# Shaping a nanobody against a DUF7147 domain-containing protein

Let's begin with an aspartate. It sits on a strand of our target, a DUF7147 domain-containing protein, and puts a negative charge in a site that also offers histidines, arginines and prolines. Our question is what a nanobody should set against such a surface.

Here is the target, which may be one domain of the protein: MKQTFIPLGTGLSDLFEFEQLMKYNHERVHCLLFLHTTLEAEPKTSCILIMHPAQDKFQAMYSIFECIKYPYHGQSKKYDMLKNWAHQYNIDIVEHEIKSKQHFYEDELYYQYLTGVLRLQRIIPPMY

And here is the starting nanobody: EVQLVESGGGLVQPGGSLRLSCAASGRIDRVKYMGWYRQAPGKGRELVAGIVRTYPYTGYADSVKGRFTISRDNAKNTLYLQMNSLRPEDTAVYYCAFAGSSRGMYNEDGYDYWGQGTLVTVSS

Every structure and binding outcome I describe is a computer prediction, and none has been measured. Residues are numbered sequentially along each chain, without an antibody numbering scheme.

At the outset, the binder's CDR1 and CDR3 loops meet target His30 and that aspartate, Asp92, while CDR2 lies around target His52. Each candidate makes its swaps in the best design so far, which I'll call the parent sequence.

## V52S+Y55L

We start with V52S+Y55L in CDR2, which underperforms the parent sequence in silico. In the parent, binder Val52 and Tyr55 both rest against target His52, and the tyrosine also reaches target Arg28. The candidate has no reliably predicted pose. Giving up a small hydrophobic group and a flat ring may leave the histidine poorly covered, but we cannot separate the swaps. We keep the starting sequence.

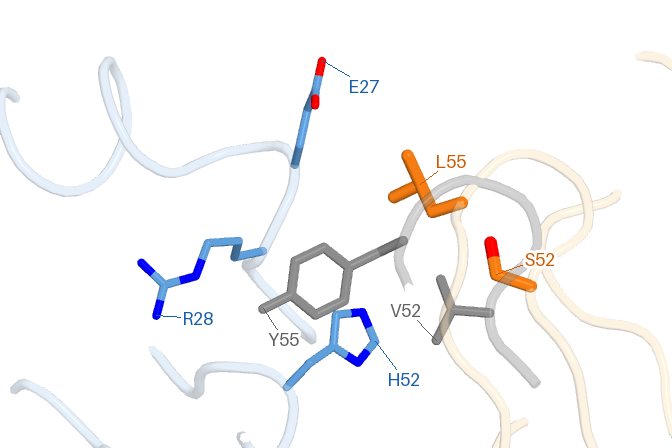
V52S+Y55L beside target Glu27, Arg28 and His52, with old side chains in gray, new ones in orange and target residues in blue. Dashes in these pictures mark polar contacts in a single prediction; some don't hold up in repeat predictions, and the text doesn't count them.

## Y33D

Y33D, in CDR1, is expected to reduce affinity. Binder Tyr33 hydrogen-bonds to the backbone and side chain of target His30 and leans on target His52. With aspartate there, the binder's placement becomes uncertain. I infer that the short acid cannot match the ring's reach, and its charge may be unwelcome near target Asp92. Tyr33 stays.

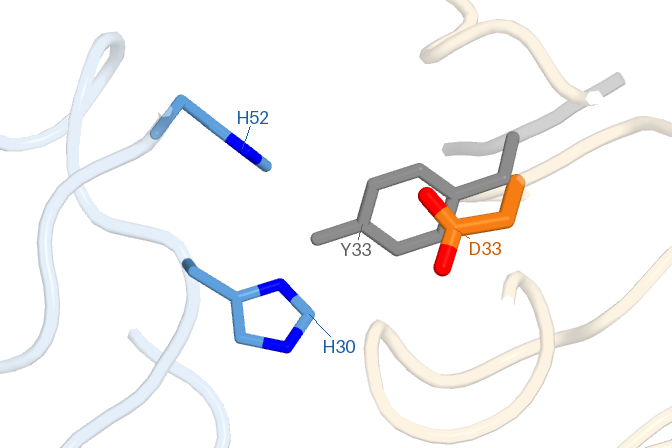
Y33D with target His30 and His52.

## K32R+G59F

Now take K32R+G59F, which outperforms the parent in silico by a wide margin. In CDR1, Lys32 forms a salt bridge with target Asp92. Arg32 stays against that aspartate, but hydrogen-bonds to the backbone and side chain of target Asn90. Arginine's broad guanidinium group is well suited to engaging neighboring acceptors.

In CDR2, Gly59 only grazes target Asp56, and Phe59 finds no consistent partner. The contacts make arginine the tempting explanation, but the gain belongs to the pair. Both swaps enter the parent sequence.

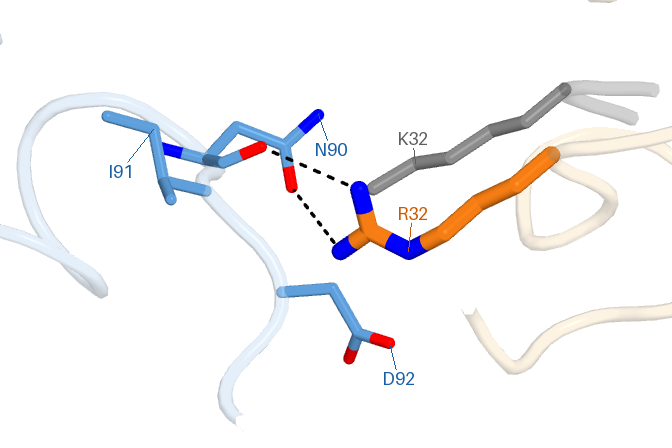
K32R beside target Asn90, Ile91 and Asp92.

## Y57F+Y106F

With Y57F+Y106F, predicted affinity drops sharply. Tyr57 in CDR2 lies against target His52 and Pro53, while Tyr106 in CDR3 nestles among target His30, Arg122, Ile124 and Pro125. Each swap removes only a hydroxyl, yet no dependable complex emerges. Neither tyrosine shows a hydrogen bond to the target, so the contacts don't explain a loss this large. We retain both.

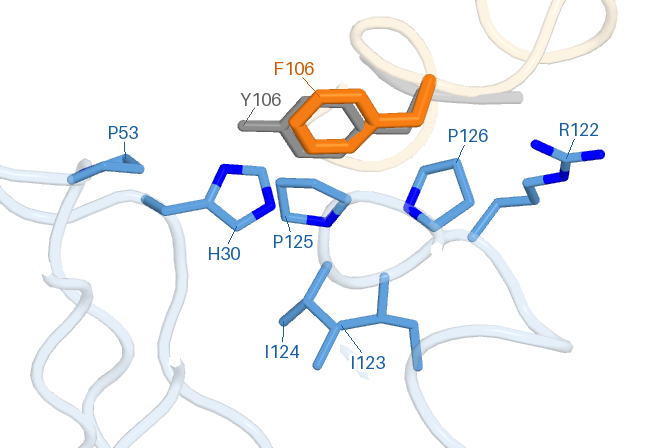
Y106F among target residues including His30, Arg122, Ile124 and Pro125.

## R32K+S102D

The candidate R32K+S102D underperforms badly in silico and is set aside. It removes the arginine that bonds to target Asn90, along with Ser102 in CDR3, which hydrogen-bonds to target Asp92 and the backbone of target His30. We have no trustworthy new pose to inspect. An acid at binder position 102 would plausibly repel Asp92, although the return to lysine could also contribute.

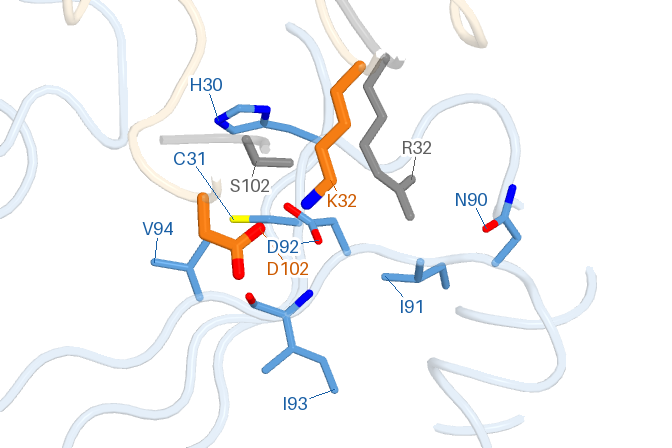
R32K+S102D laid onto the earlier design's pose, near target His30, Asn90 and Asp92.

## Y55R+Y106F

Pairing CDR2 and CDR3 swaps in Y55R+Y106F is expected to reduce affinity greatly. Binder Tyr55 spans target Glu27, Arg28 and His52, and binder Tyr106 still sits by target His30, Arg122, Ile124 and Pro125. The prediction cannot place this candidate with confidence. An arginine might pair with Glu27, but it would also face Arg28's like charge. Y106F again comes with a partner, so its own cost is unknown. The parent stands.

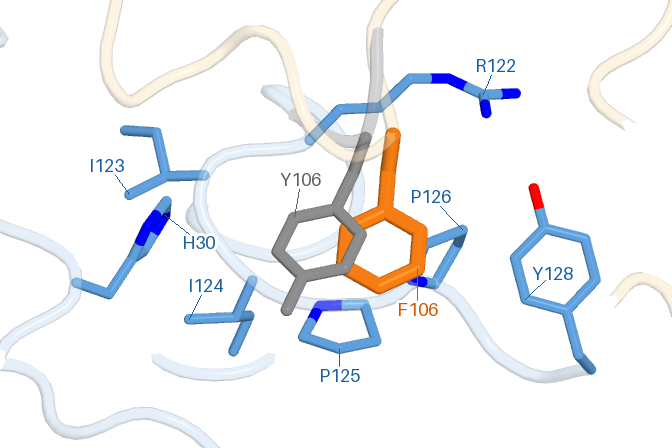
Y106F laid onto the earlier design's pose, with target His30, Arg122, Ile124, Pro125 and Tyr128.

## G100L

G100L, in CDR3, is expected to enhance affinity. Gly100 only brushes target Asp92, and Leu100 makes no lasting contact with the target, so the interface offers no direct explanation. Leucine allows fewer backbone conformations than glycine and might steady the loop, though that is conjecture. We carry Leu100 forward.

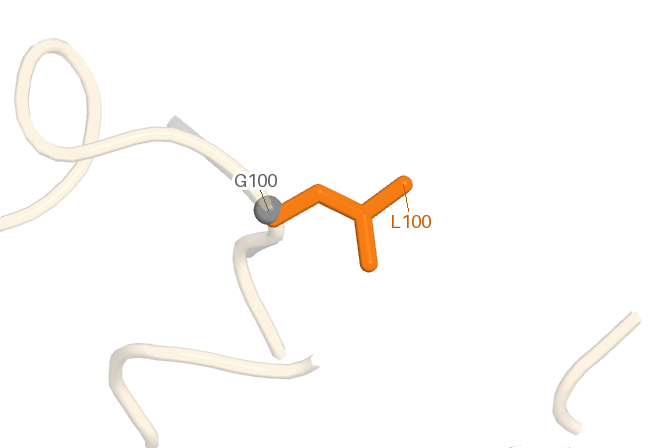
G100L, with no target residue close enough to be drawn.

## Y57W

Enlarging a CDR2 ring with Y57W gives a candidate that underperforms in silico. Tyr57 touches target His52 and Pro53; tryptophan keeps the proline but trades the histidine for target Asp56. Elsewhere, binder Arg103 gains a hydrogen bond to the backbone of target Glu95. Perhaps the larger indole fits this target loop less well than tyrosine does. We stay with Tyr57.

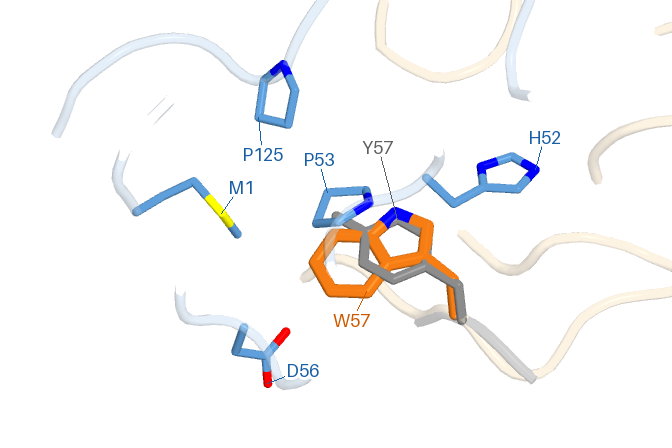
Y57W near target His52, Pro53 and Asp56.

## S101G+S102N

The neighboring CDR3 swaps S101G+S102N outperform the parent in silico. Position 101 is at the fringe of target Asp92 before and after. Asn102 keeps the hydrogen bond from its own backbone to Asp92, but gives up serine's close packing and its bond to the backbone of target His30.

The new contacts appear elsewhere. Binder Tyr33 now touches and hydrogen-bonds to Asp92, and binder Asn107 bonds to the backbone of target Gln121. Meanwhile, binder Val52 and Arg103 let go of target His52 and Val94, respectively. Glycine and asparagine both accommodate unusual backbone turns, so I suspect the loop settles differently and helps its neighbors. This becomes the parent sequence.

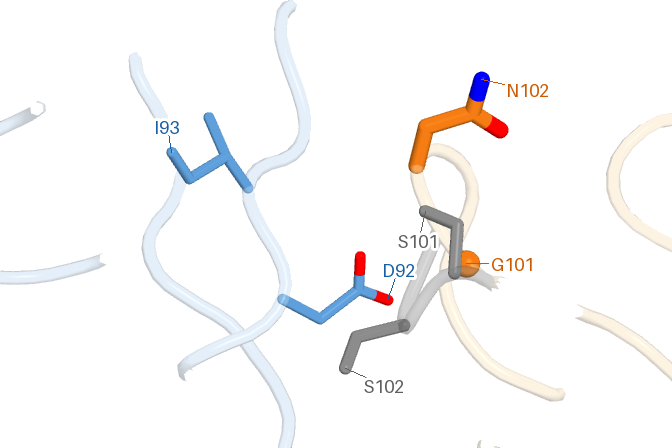
S101G+S102N beside target Asp92 and Ile93, with the old binder laid onto the new pose.

## R32K+G101S

Restoring two starting residues, R32K+G101S, brings a steep fall in predicted affinity. Lys32 preserves the salt bridge that Arg32 now makes with target Asp92, but loses the hydrogen bonds to target Asn90. Ser101, like glycine, hardly reaches Asp92. Binder Tyr33, however, leaves Asp92 and the backbone of target His30 for the side chains of target His30 and His52. Keeping the salt bridge is apparently insufficient, and we adopt neither swap.

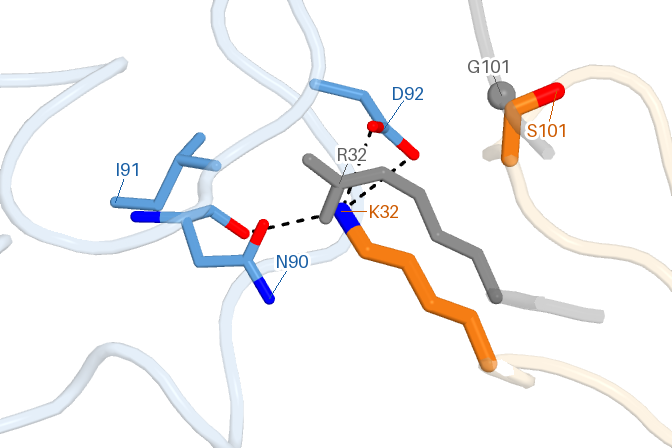
R32K+G101S with target Asn90, Ile91 and Asp92.

## G104D

On its own, G104D in CDR3 underperforms heavily in silico. Gly104 skims target His30, Asp92 and Val94, and the aspartate version yields no credible pose. Crowding, repulsion from Asp92 or a strained loop could each be responsible. Notice that a residue with very little contact can still be hard to replace. The glycine remains.

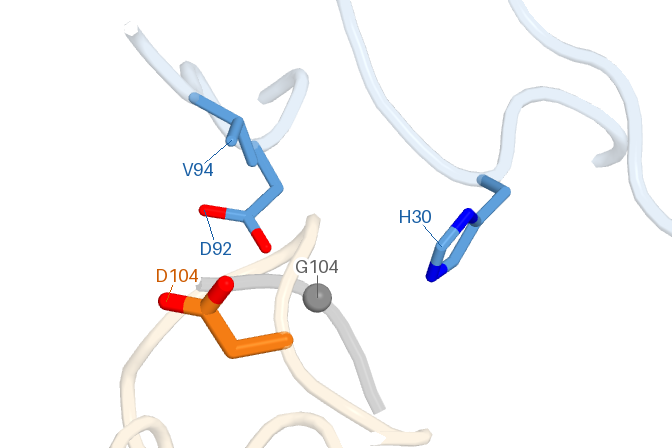
G104D laid onto the earlier design's pose, next to target His30, Asp92 and Val94.

## T58S+G101S

For T58S+G101S, we expect a large reduction in affinity. Locally, little changes: position 58 in CDR2 still grazes target Asp56, and position 101 still grazes target Asp92. Binder Asn102 gains contact with Asp92, but binder Tyr33 loses its hold there, and binder Asn107 loses its bond to target Gln121. Tyr33 also shifts in R32K+G101S, which suggests that Gly101 supports the parent's arrangement, though neither candidate isolates it. The parent is unchanged.

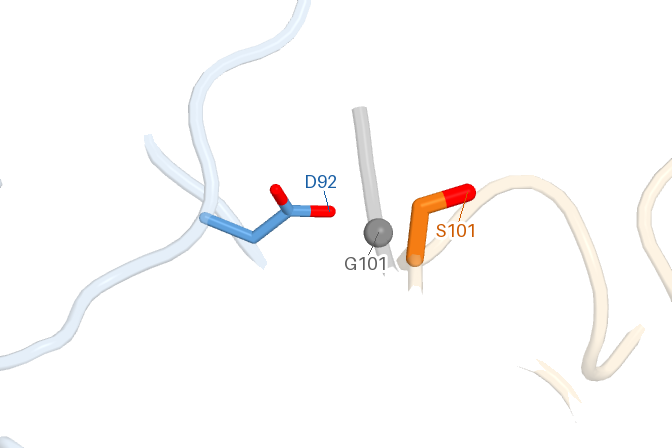
G101S beside target Asp92.

## R32G+Y57E

R32G+Y57E falls far short of the parent in silico. Glycine in CDR1 offers nothing to replace arginine's bonds to target Asn90 and Asp92. The binder takes a different pose, in which position 57 leaves target His52 and Pro53. Its glutamate forms a salt bridge with target Arg28, lies against target Phe58, Ala60 and Tyr62, and hydrogen-bonds to that tyrosine. These new contacts seem a poor exchange for the old ones, and we drop the candidate.

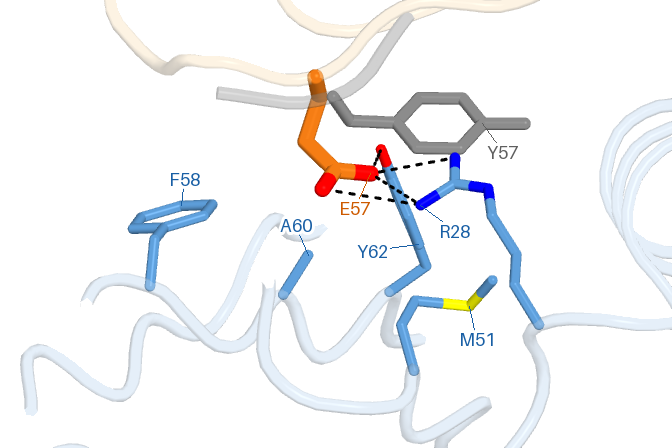
Y57E with target Arg28, Phe58, Ala60 and Tyr62, the old binder laid onto the new pose.

## T58A+N102P

Affinity is expected to be much lower with T58A+N102P. Binder Ala58, like threonine, is marginal to target Asp56. In CDR3, Pro102 presses against target Cys31, Asp92 and Val94, but proline has no backbone NH to donate, and the hydrogen bond to Asp92 disappears. Binder Tyr33 and Asn107 also lose their bonds to target Asp92 and Gln121. Proline is my likelier suspect, although the swaps are tested together. Neither is kept.

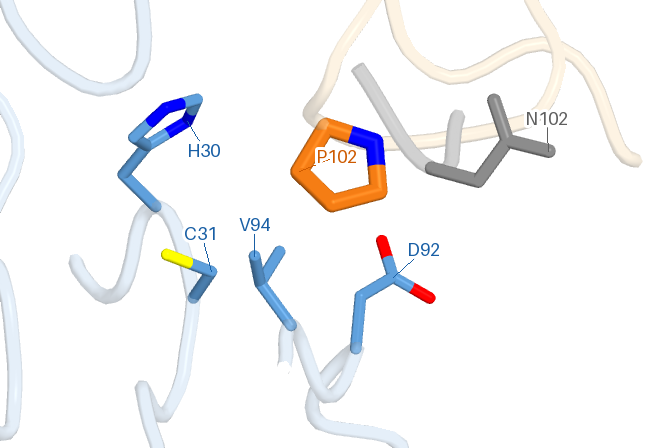
N102P near target His30, Cys31, Asp92 and Val94, with the old binder laid onto the new pose.

## V52L+G101Y

V52L+G101Y adds bulk to CDR2 and CDR3, and strongly underperforms in silico. Glancing contacts become closer ones: binder Leu52 meets target His52, and binder Tyr101 meets target Asp92. Binder Asn102 and Arg103 gain contacts too. Yet binder Tyr33 loses its hydrogen bonds to Asp92 and the backbone of target His30. The added bulk may displace polar interactions that matter more, and the parent holds.

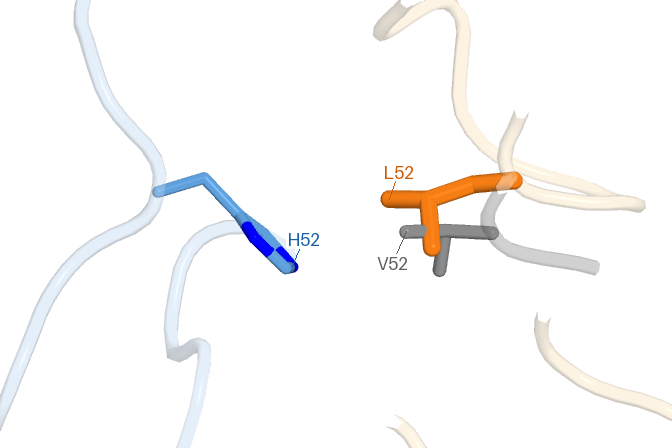
V52L beside target His52.

## The resulting design: K32R+G59F+G100L+S101G+S102N

Our best design carries K32R+G59F+G100L+S101G+S102N. It far outperforms the starting nanobody in silico, and its interface is predicted with confidence.

Here is its sequence: EVQLVESGGGLVQPGGSLRLSCAASGRIDRVRYMGWYRQAPGKGRELVAGIVRTYPYTFYADSVKGRFTISRDNAKNTLYLQMNSLRPEDTAVYYCAFALGNRGMYNEDGYDYWGQGTLVTVSS

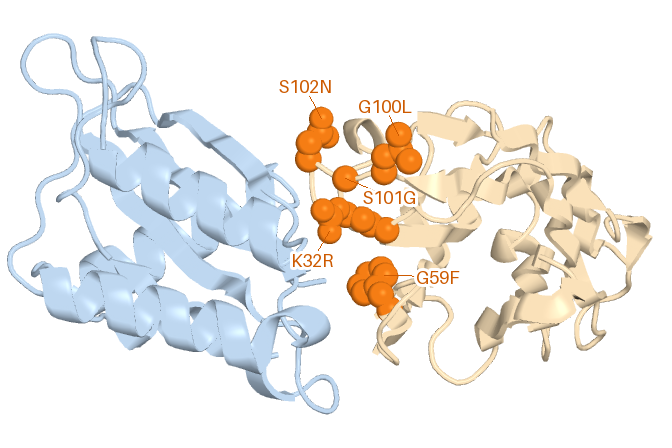
The whole final complex, with the target in pale blue, the binder in pale orange and side chains that differ from the start as orange spheres.

## What this target wants

The predictions favor hydrogen-bond donors and a positive charge around target Asp92. On the binder, that means arginine at 32, which also reaches target Asn90; tyrosine at 33, bridging to the backbone of target His30; and an available backbone NH at 102, as asparagine provides.

Around that center, they favor tyrosines: binder Tyr55 against target Glu27, Arg28 and His52, Tyr57 against target His52 and Pro53, and Tyr106 among target His30, Arg122, Ile124 and Pro125. Binder Met105 and Asn107 add hydrogen bonds to target His30 and Gln121, while binder Phe59 and Asp62 end up against target Pro125 and Tyr128. Within CDR3, the preferred design has leucine at 100 and glycines at 101 and 104, possibly for loop shape.

They disfavor acids at binder positions 33, 102 and 104, proline at 102, a side chain at 101, and replacements for Arg32 or the contacting tyrosines. Several of these lessons rest on paired swaps, so hold them loosely. Before welcoming a new contact on this target, check what has happened to the predicted bonds around Asp92.